Student: The target is a BON domain-containing protein from unclassified Acidobacteriota: MCRHTTSIALVLALTFCVGGCGGSTASTPRTSGAAGMSSTEDATITARVKTALLNDTQLNATRIDIVTANGVVTMSGTVRSKAEEQRAIQLARQVSGVKDVKSSLQVSPGS

The starting design is a 70-residue minibinder: NSYDMMADLFDEIERNPRQFGEERRQFRRIVERRLRAARRRGGEAARDVRFLEEMLRRFDRLDARVAAAQ

Where do they meet?

Tutor: Mainly along a target helix running from Thr40 to Asn55, which is followed by a loop. The binder's first helix lays Met5, Met6 and Leu9 against it. The second contributes nonpolar Phe20, Phe27 and Ile30, along with polar Gln19, Glu23, Gln26, Arg33 and Arg34. Every structure and effect on binding discussed here comes from computation, not experiment.

Student: How should a mutant with S2N, G21A and Q26R rank against the start?

Tutor: Above it in predicted binding, so it becomes the template, the best design so far, on which further mutations are made. Ser2, in the binder's opening loop, only grazes target Leu54. Asn2 rests against target Leu54 and Asn60 and hydrogen-bonds to the backbone at Leu59 and Asn60. Binder Asp4 also gains a salt bridge to target Arg63. In the second helix, position 21 stays out of steady contact, and Arg26 meets target Thr51 as glutamine did. Anchoring the target loop plausibly explains the gain, though Asn2 is not tested alone.

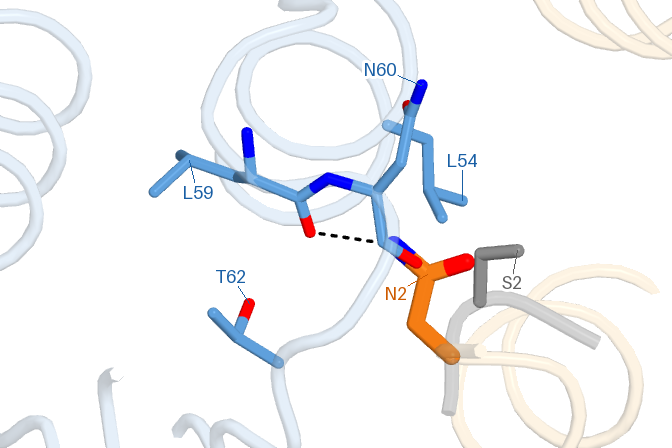
S2N beside target Leu54, Leu59, Asn60 and Thr62, with the old side chain gray, the new one orange and target residues blue. The close-ups each come from a single predicted structure, whose polar contacts are dashed; some don't hold up in repeat predictions, and the text doesn't count them.

Student: Are E12M and V66I likely to hurt the interaction?

Tutor: No, they are predicted to help, and both join the template. Glu12 in the first helix forms a salt bridge with target Lys50, whereas Met12 covers target Ala43, Thr46 and Ala47, whose methyl groups suit a flexible nonpolar neighbor. Binder Asp8 now pairs with that lysine, so the design seems to add packing without sacrificing a charge pair. Position 66, in the third helix, has no steady target contact either way.

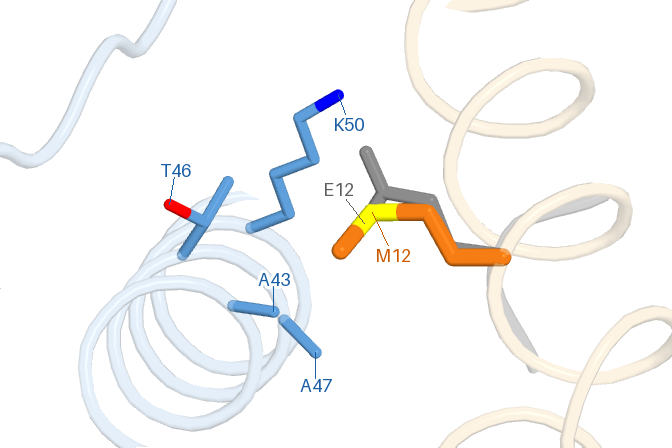
E12M with target Ala43, Thr46, Ala47 and Lys50.

Student: Would one anticipate weaker binding with N2D, L9K and R33D?

Tutor: Yes, far weaker binding is predicted. No reliable pose emerges, so only the old contacts offer clues. Asn2 holds the target loop, Leu9 sits against target Ala47, Lys50 and Thr51, and Arg33 hydrogen-bonds to target Asn55. Lys9 could bury a positive charge beside the target's lysine, and Asp33 may be too short to reach its partner.

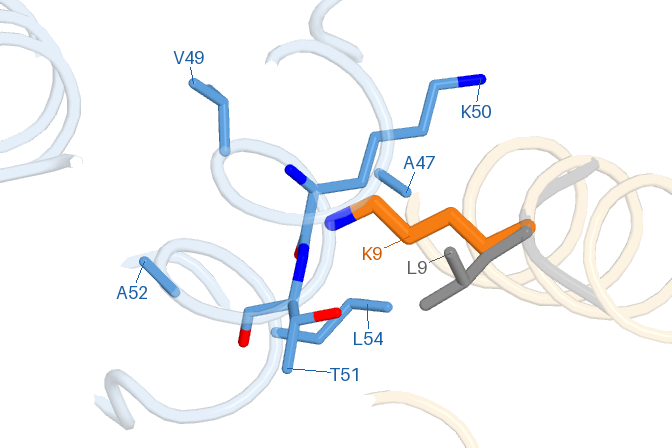
L9K laid onto the earlier design's pose, near target Ala47, Lys50, Thr51 and Leu54.

Student: Do N2K, E23W and R34F tend to improve or spoil binding?

Tutor: They spoil it badly in the prediction. Lys2 gives up asparagine's loop contacts and merely brushes target Thr62. Trp23 lies against target Arg48 and Thr51 but cannot replace glutamate's salt bridge to that arginine. Phe34 touches target Leu54, where Arg34 hydrogen-bonds to its backbone and to target Asn60. Polar links vanish at all three positions, so the blame cannot be assigned to one.

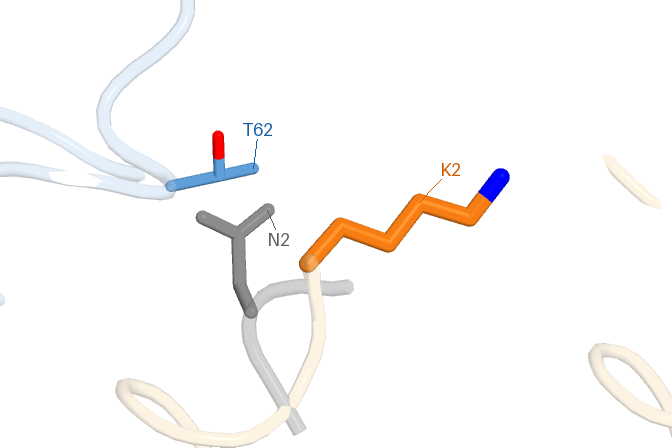
N2K near target Thr62, with the old binder laid onto the new pose.

Student: What do E23H and I30A do to binding?

Tutor: They greatly weaken modelled binding. His23 still meets target Ala47 and Arg48, but the salt bridge goes, as one might expect for a mostly neutral side chain. Ala30 keeps isoleucine's contacts with target Leu54 and Asn55 but falls short of Thr51. Binder Asn2 also loses part of its hold, suggesting that changes in the second helix can shift the fit elsewhere.

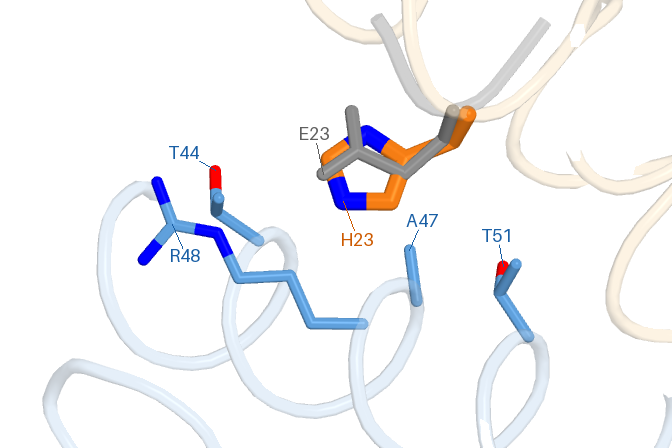
E23H with target Thr44, Ala47, Arg48 and Thr51.

Student: Does binding survive F20M, I30L and R33I intact?

Tutor: No, it is predicted to fall sharply. Phe20 spans target Ala43, Thr44 and Ala47, while methionine reaches only Ala43. Leu30, the same size as isoleucine but branched differently, retains only target Leu54. Ile33 has no side-chain donor for target Asn55 and loses steady contact. The second helix thus thins its contacts at both ends, and binder Asn2 loosens too.

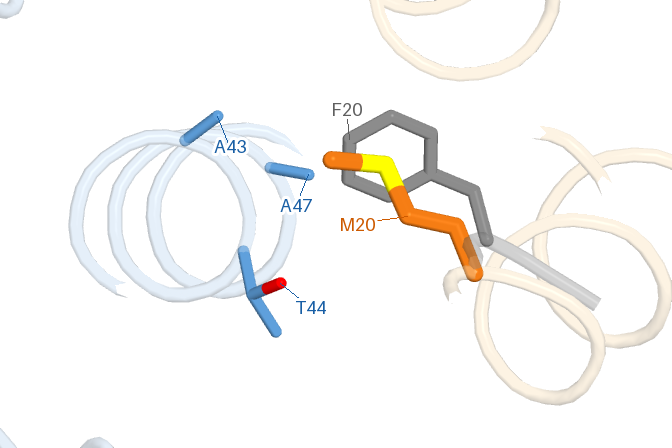
F20M with target Ala43, Thr44 and Ala47.

Student: Where should I30G with R34H rank against the template?

Tutor: Below it, by prediction. Glycine removes the side chain that covers target Thr51, Leu54 and Asn55, leaving a faint touch on Asn55. His34 preserves the hydrogen bond to the backbone of target Leu54 but loses the one to Asn60. Binder Arg26 gains a hydrogen bond to target Asn55, apparently too little compensation, especially as binder Asn2 loses loop contacts.

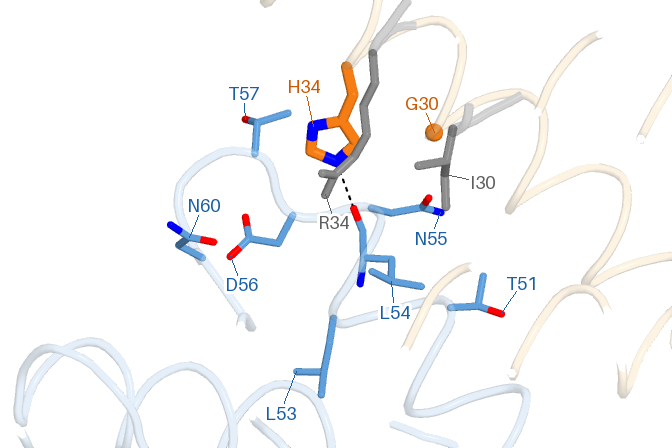
R34H and I30G near target Thr51, Leu54, Asn55 and Asn60.

Student: Is F27L likely to hurt the interaction?

Tutor: No, it is expected to help, and Leu27 enters the template. Phe27 in the second helix presses against target Leu54, whereas leucine hardly reaches it. The contacts alone do not explain the gain. Perhaps a smaller nonpolar side chain lets its neighbors settle more comfortably.

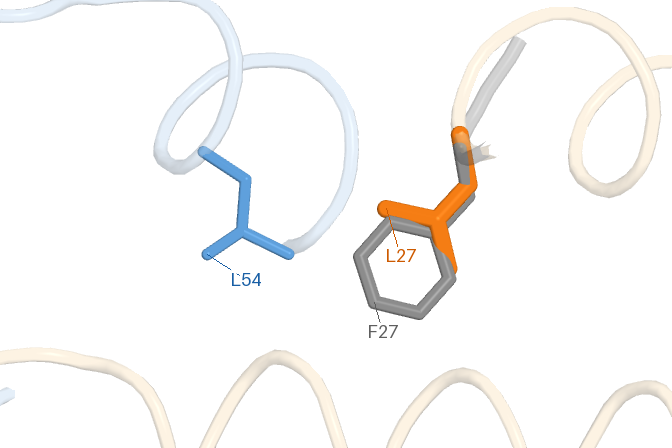
F27L beside target Leu54.

Student: Would one expect a mutant with Q19E, R26Q and V31A to bind less well?

Tutor: Yes, weaker binding is expected. Gln19 hydrogen-bonds to target Thr44 and the backbone of Thr40, while Glu19 only skims Thr44. Glutamate has nearly the same shape but lacks the amide's hydrogen-bond donor, which may matter here. Gln26 keeps the contact with target Thr51, and position 31 has no steady contact before or after, though either mutation could act indirectly.

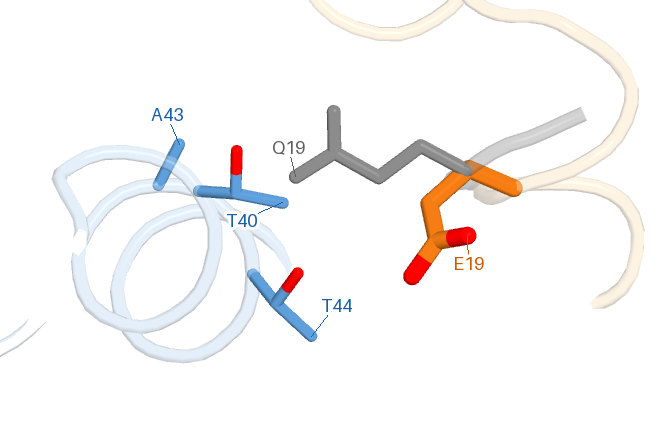
Q19E with target Thr40, Ala43 and Thr44.

Student: Does L9F tend to improve binding or spoil it?

Tutor: It tends to spoil predicted binding. Phe9 keeps leucine's contacts with target Ala47, Lys50 and Thr51 and adds Leu54. However, binder Met5 loses target Ile64, and binder Met12 loses target Ala43. The larger ring may prop the first helix away, gaining local contact at its neighbors' expense.

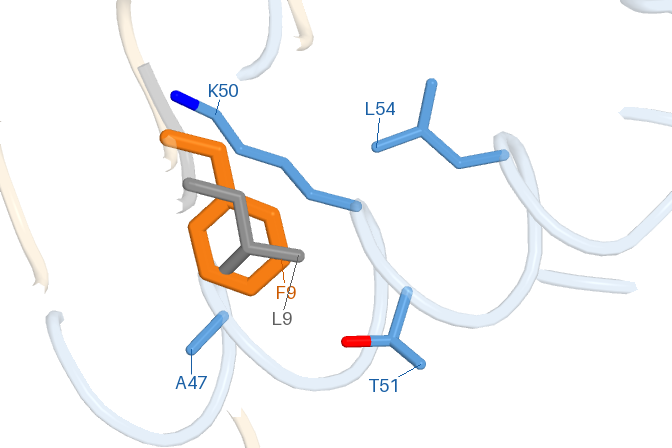
L9F with target Ala47, Lys50, Thr51 and Leu54.

Student: What happens to binding with Q19R and F20Q?

Tutor: It is predicted to weaken. Arg19 leans on target Thr40 without glutamine's hydrogen bonds, and Gln20 scarcely meets the target patch of Ala43, Thr44 and Ala47 that phenylalanine covers. A polar amide is probably a poor cover for those methyl groups, though the two effects cannot be separated.

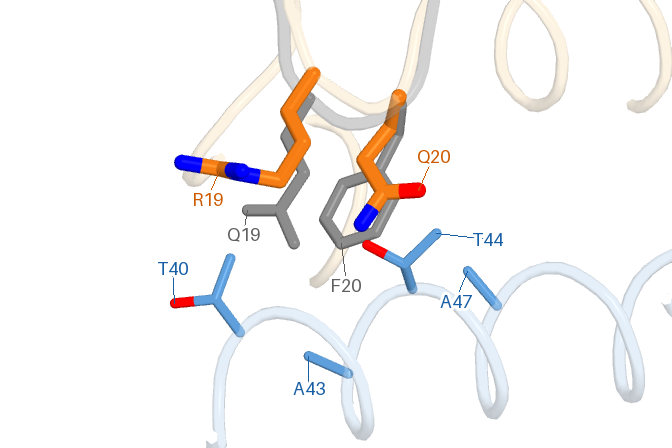
F20Q and Q19R with target Thr40, Ala43, Thr44 and Ala47.

Student: Does binding come through M5F intact?

Tutor: No, computed binding drops steeply. Met5 fits among target Lys50, Leu53, Leu54 and Ile64. Phe5 loses target Leu53 and reaches Ala61 and Thr62 in the loop, while binder Asn2 loses its hydrogen bonds to that loop. A rigid ring seems to disturb a space that flexible methionine can follow.

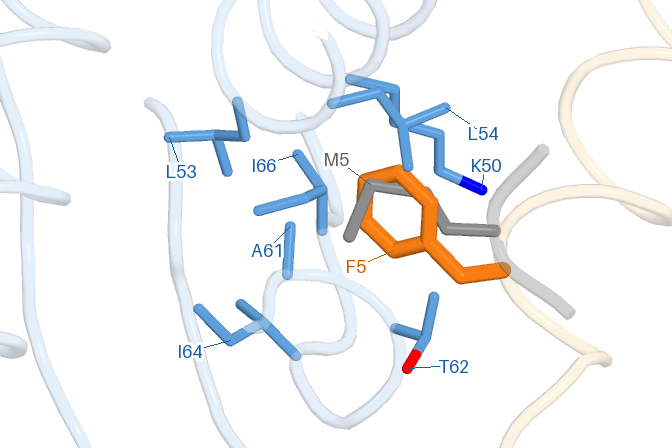
M5F among target Lys50, Leu53, Leu54, Ala61, Thr62 and Ile64.

Student: How should L9Q rank against the template?

Tutor: Below it in modelled binding. Gln9 hydrogen-bonds to target Thr51 and the backbone of Ala47, both of which leucine simply rests against. Yet binder Met5 loses target Ile64, and binder Met12 loses target Ala43 and Thr46. The new bonds may not repay the cost of taking an amide out of water. Since phenylalanine disturbs the same neighbors, leucine's shape probably matters as well as its nonpolar character.

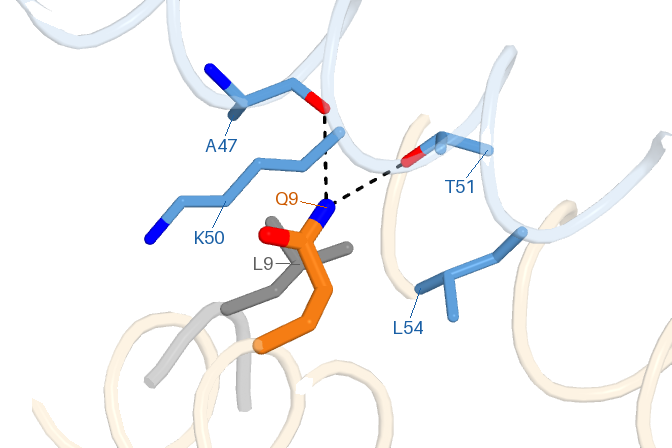
L9Q with target Ala47, Lys50, Thr51 and Leu54.

Student: Are D4W and R34W likely to hurt?

Tutor: Yes, they are predicted to hurt binding. Trp4 lies against target Arg63 in place of aspartate's salt bridge. Trp34 rests on target Leu54 in place of arginine's hydrogen bonds to Leu54 and Asn60. Both exchange a specific polar pairing for bulk, apparently a poor trade.

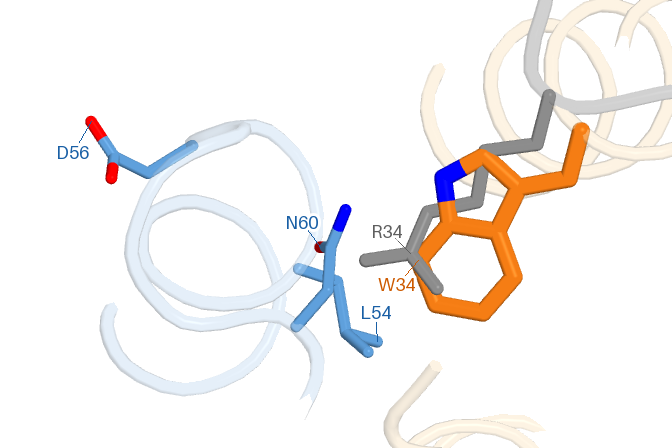
R34W with target Leu54, Asp56 and Asn60.

Student: Would one anticipate poorer binding from L9V, E23Q and L27F?

Tutor: Yes, much poorer binding is anticipated. The shorter Val9 meets target Lys50 and Leu54 but loses Ala47 and Thr51. Gln23 keeps glutamate's packing without its salt bridge, and Phe27 returns to target Leu54, undoing a favorable mutation. Binder Glu22 picks up a salt bridge to target Arg48, but that does not rescue the mutant, in which binder Asn2 also loses its usual loop bonds.

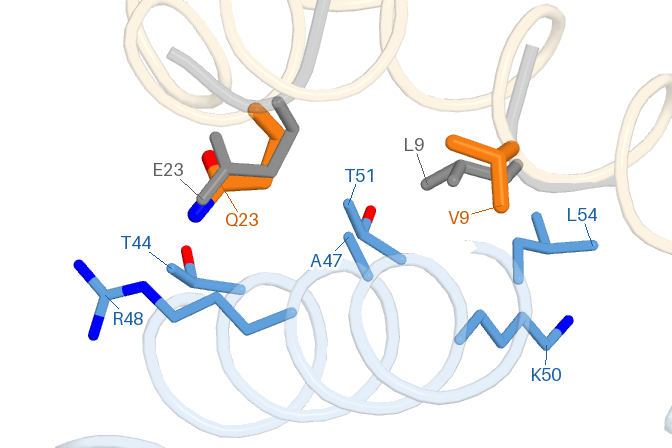
L9V and E23Q near target Ala47, Arg48, Lys50, Thr51 and Leu54.

Student: Does R34F alone improve or spoil binding?

Tutor: It spoils predicted binding severely. Phe34 makes only glancing contact with target Leu54 and cannot reproduce arginine's hydrogen bonds to that residue's backbone and to target Asn60. Binder Asn2 loses its bonds to target Leu59 and Asn60 as well. This isolates position 34 and suggests that arginine helps secure the loop end of the site, consistent with the histidine and tryptophan mutants.

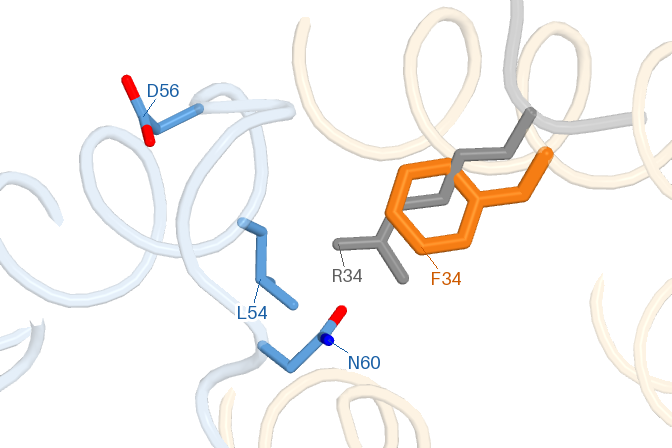
R34F with target Leu54, Asp56 and Asn60.

Student: What do N2H, L9Q and R33V do to binding?

Tutor: They weaken it greatly in the prediction. His2 forms a richer network than asparagine, with hydrogen bonds to target Leu53, Asn60 and Thr62. But Val33 abandons target Asn55, and Gln9 again bonds to target Ala47 and Thr51 while binder Met12 loses packing. The drop exceeds that of L9Q alone, implicating one or both of the other mutations. Extra hydrogen bonds in one spot do not guarantee a better interface.

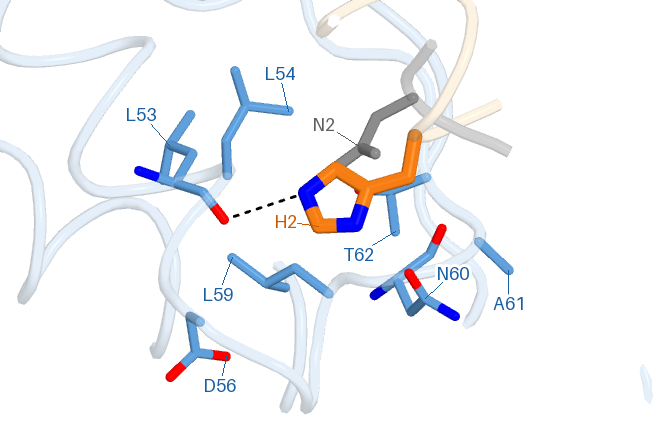
N2H near target Leu53, Leu54, Leu59, Asn60 and Thr62.

Student: Which design comes out best overall?

Tutor: The template carrying S2N, E12M, G21A, Q26R, F27L and V66I. Its predicted binding is far better than the start's, and its interface is modelled with confidence.

Its sequence is: NNYDMMADLFDMIERNPRQFAEERRRLRRIVERRLRAARRRGGEAARDVRFLEEMLRRFDRLDARIAAAQ

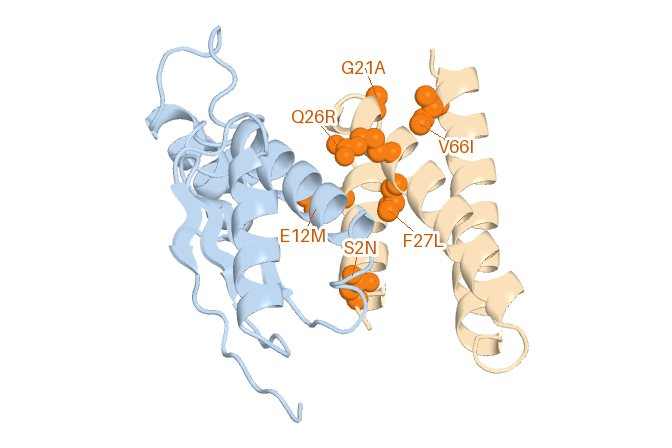
The whole final complex, with the target pale blue, the binder pale orange and side chains that differ from the start as orange spheres.

Student: So what does this target want from a binder?

Tutor: The predictions favor a closely fitted nonpolar center. Binder Met12 and Phe20 cover the patch around target Ala43 and Ala47, and binder Leu9 fits beside target Lys50 and Thr51. Binder Met5, Met6 and Ile30 gather around target Leu54, with leucine preferred over phenylalanine at nearby binder position 27.

Around that center they favor polar partners: binder Asn2 for the target loop's backbone, acidic Asp4 and Glu23 for target Arg63 and Arg48, the amide of Gln19 for target Thr40 and Thr44, and the long donors Arg33 and Arg34 for target Leu54, Asn55 and Asn60. The evidence is cleanest at binder positions 5, 9, 27 and 34, each mutated alone; the rest depends on contacts and combined mutations. The predictions argue against phenylalanine at any of those four, against polar residues at position 9, and against trading hydrogen bonds or salt bridges for bulk unless, as seems to happen with target Lys50, a neighbor takes over the pairing while packing improves.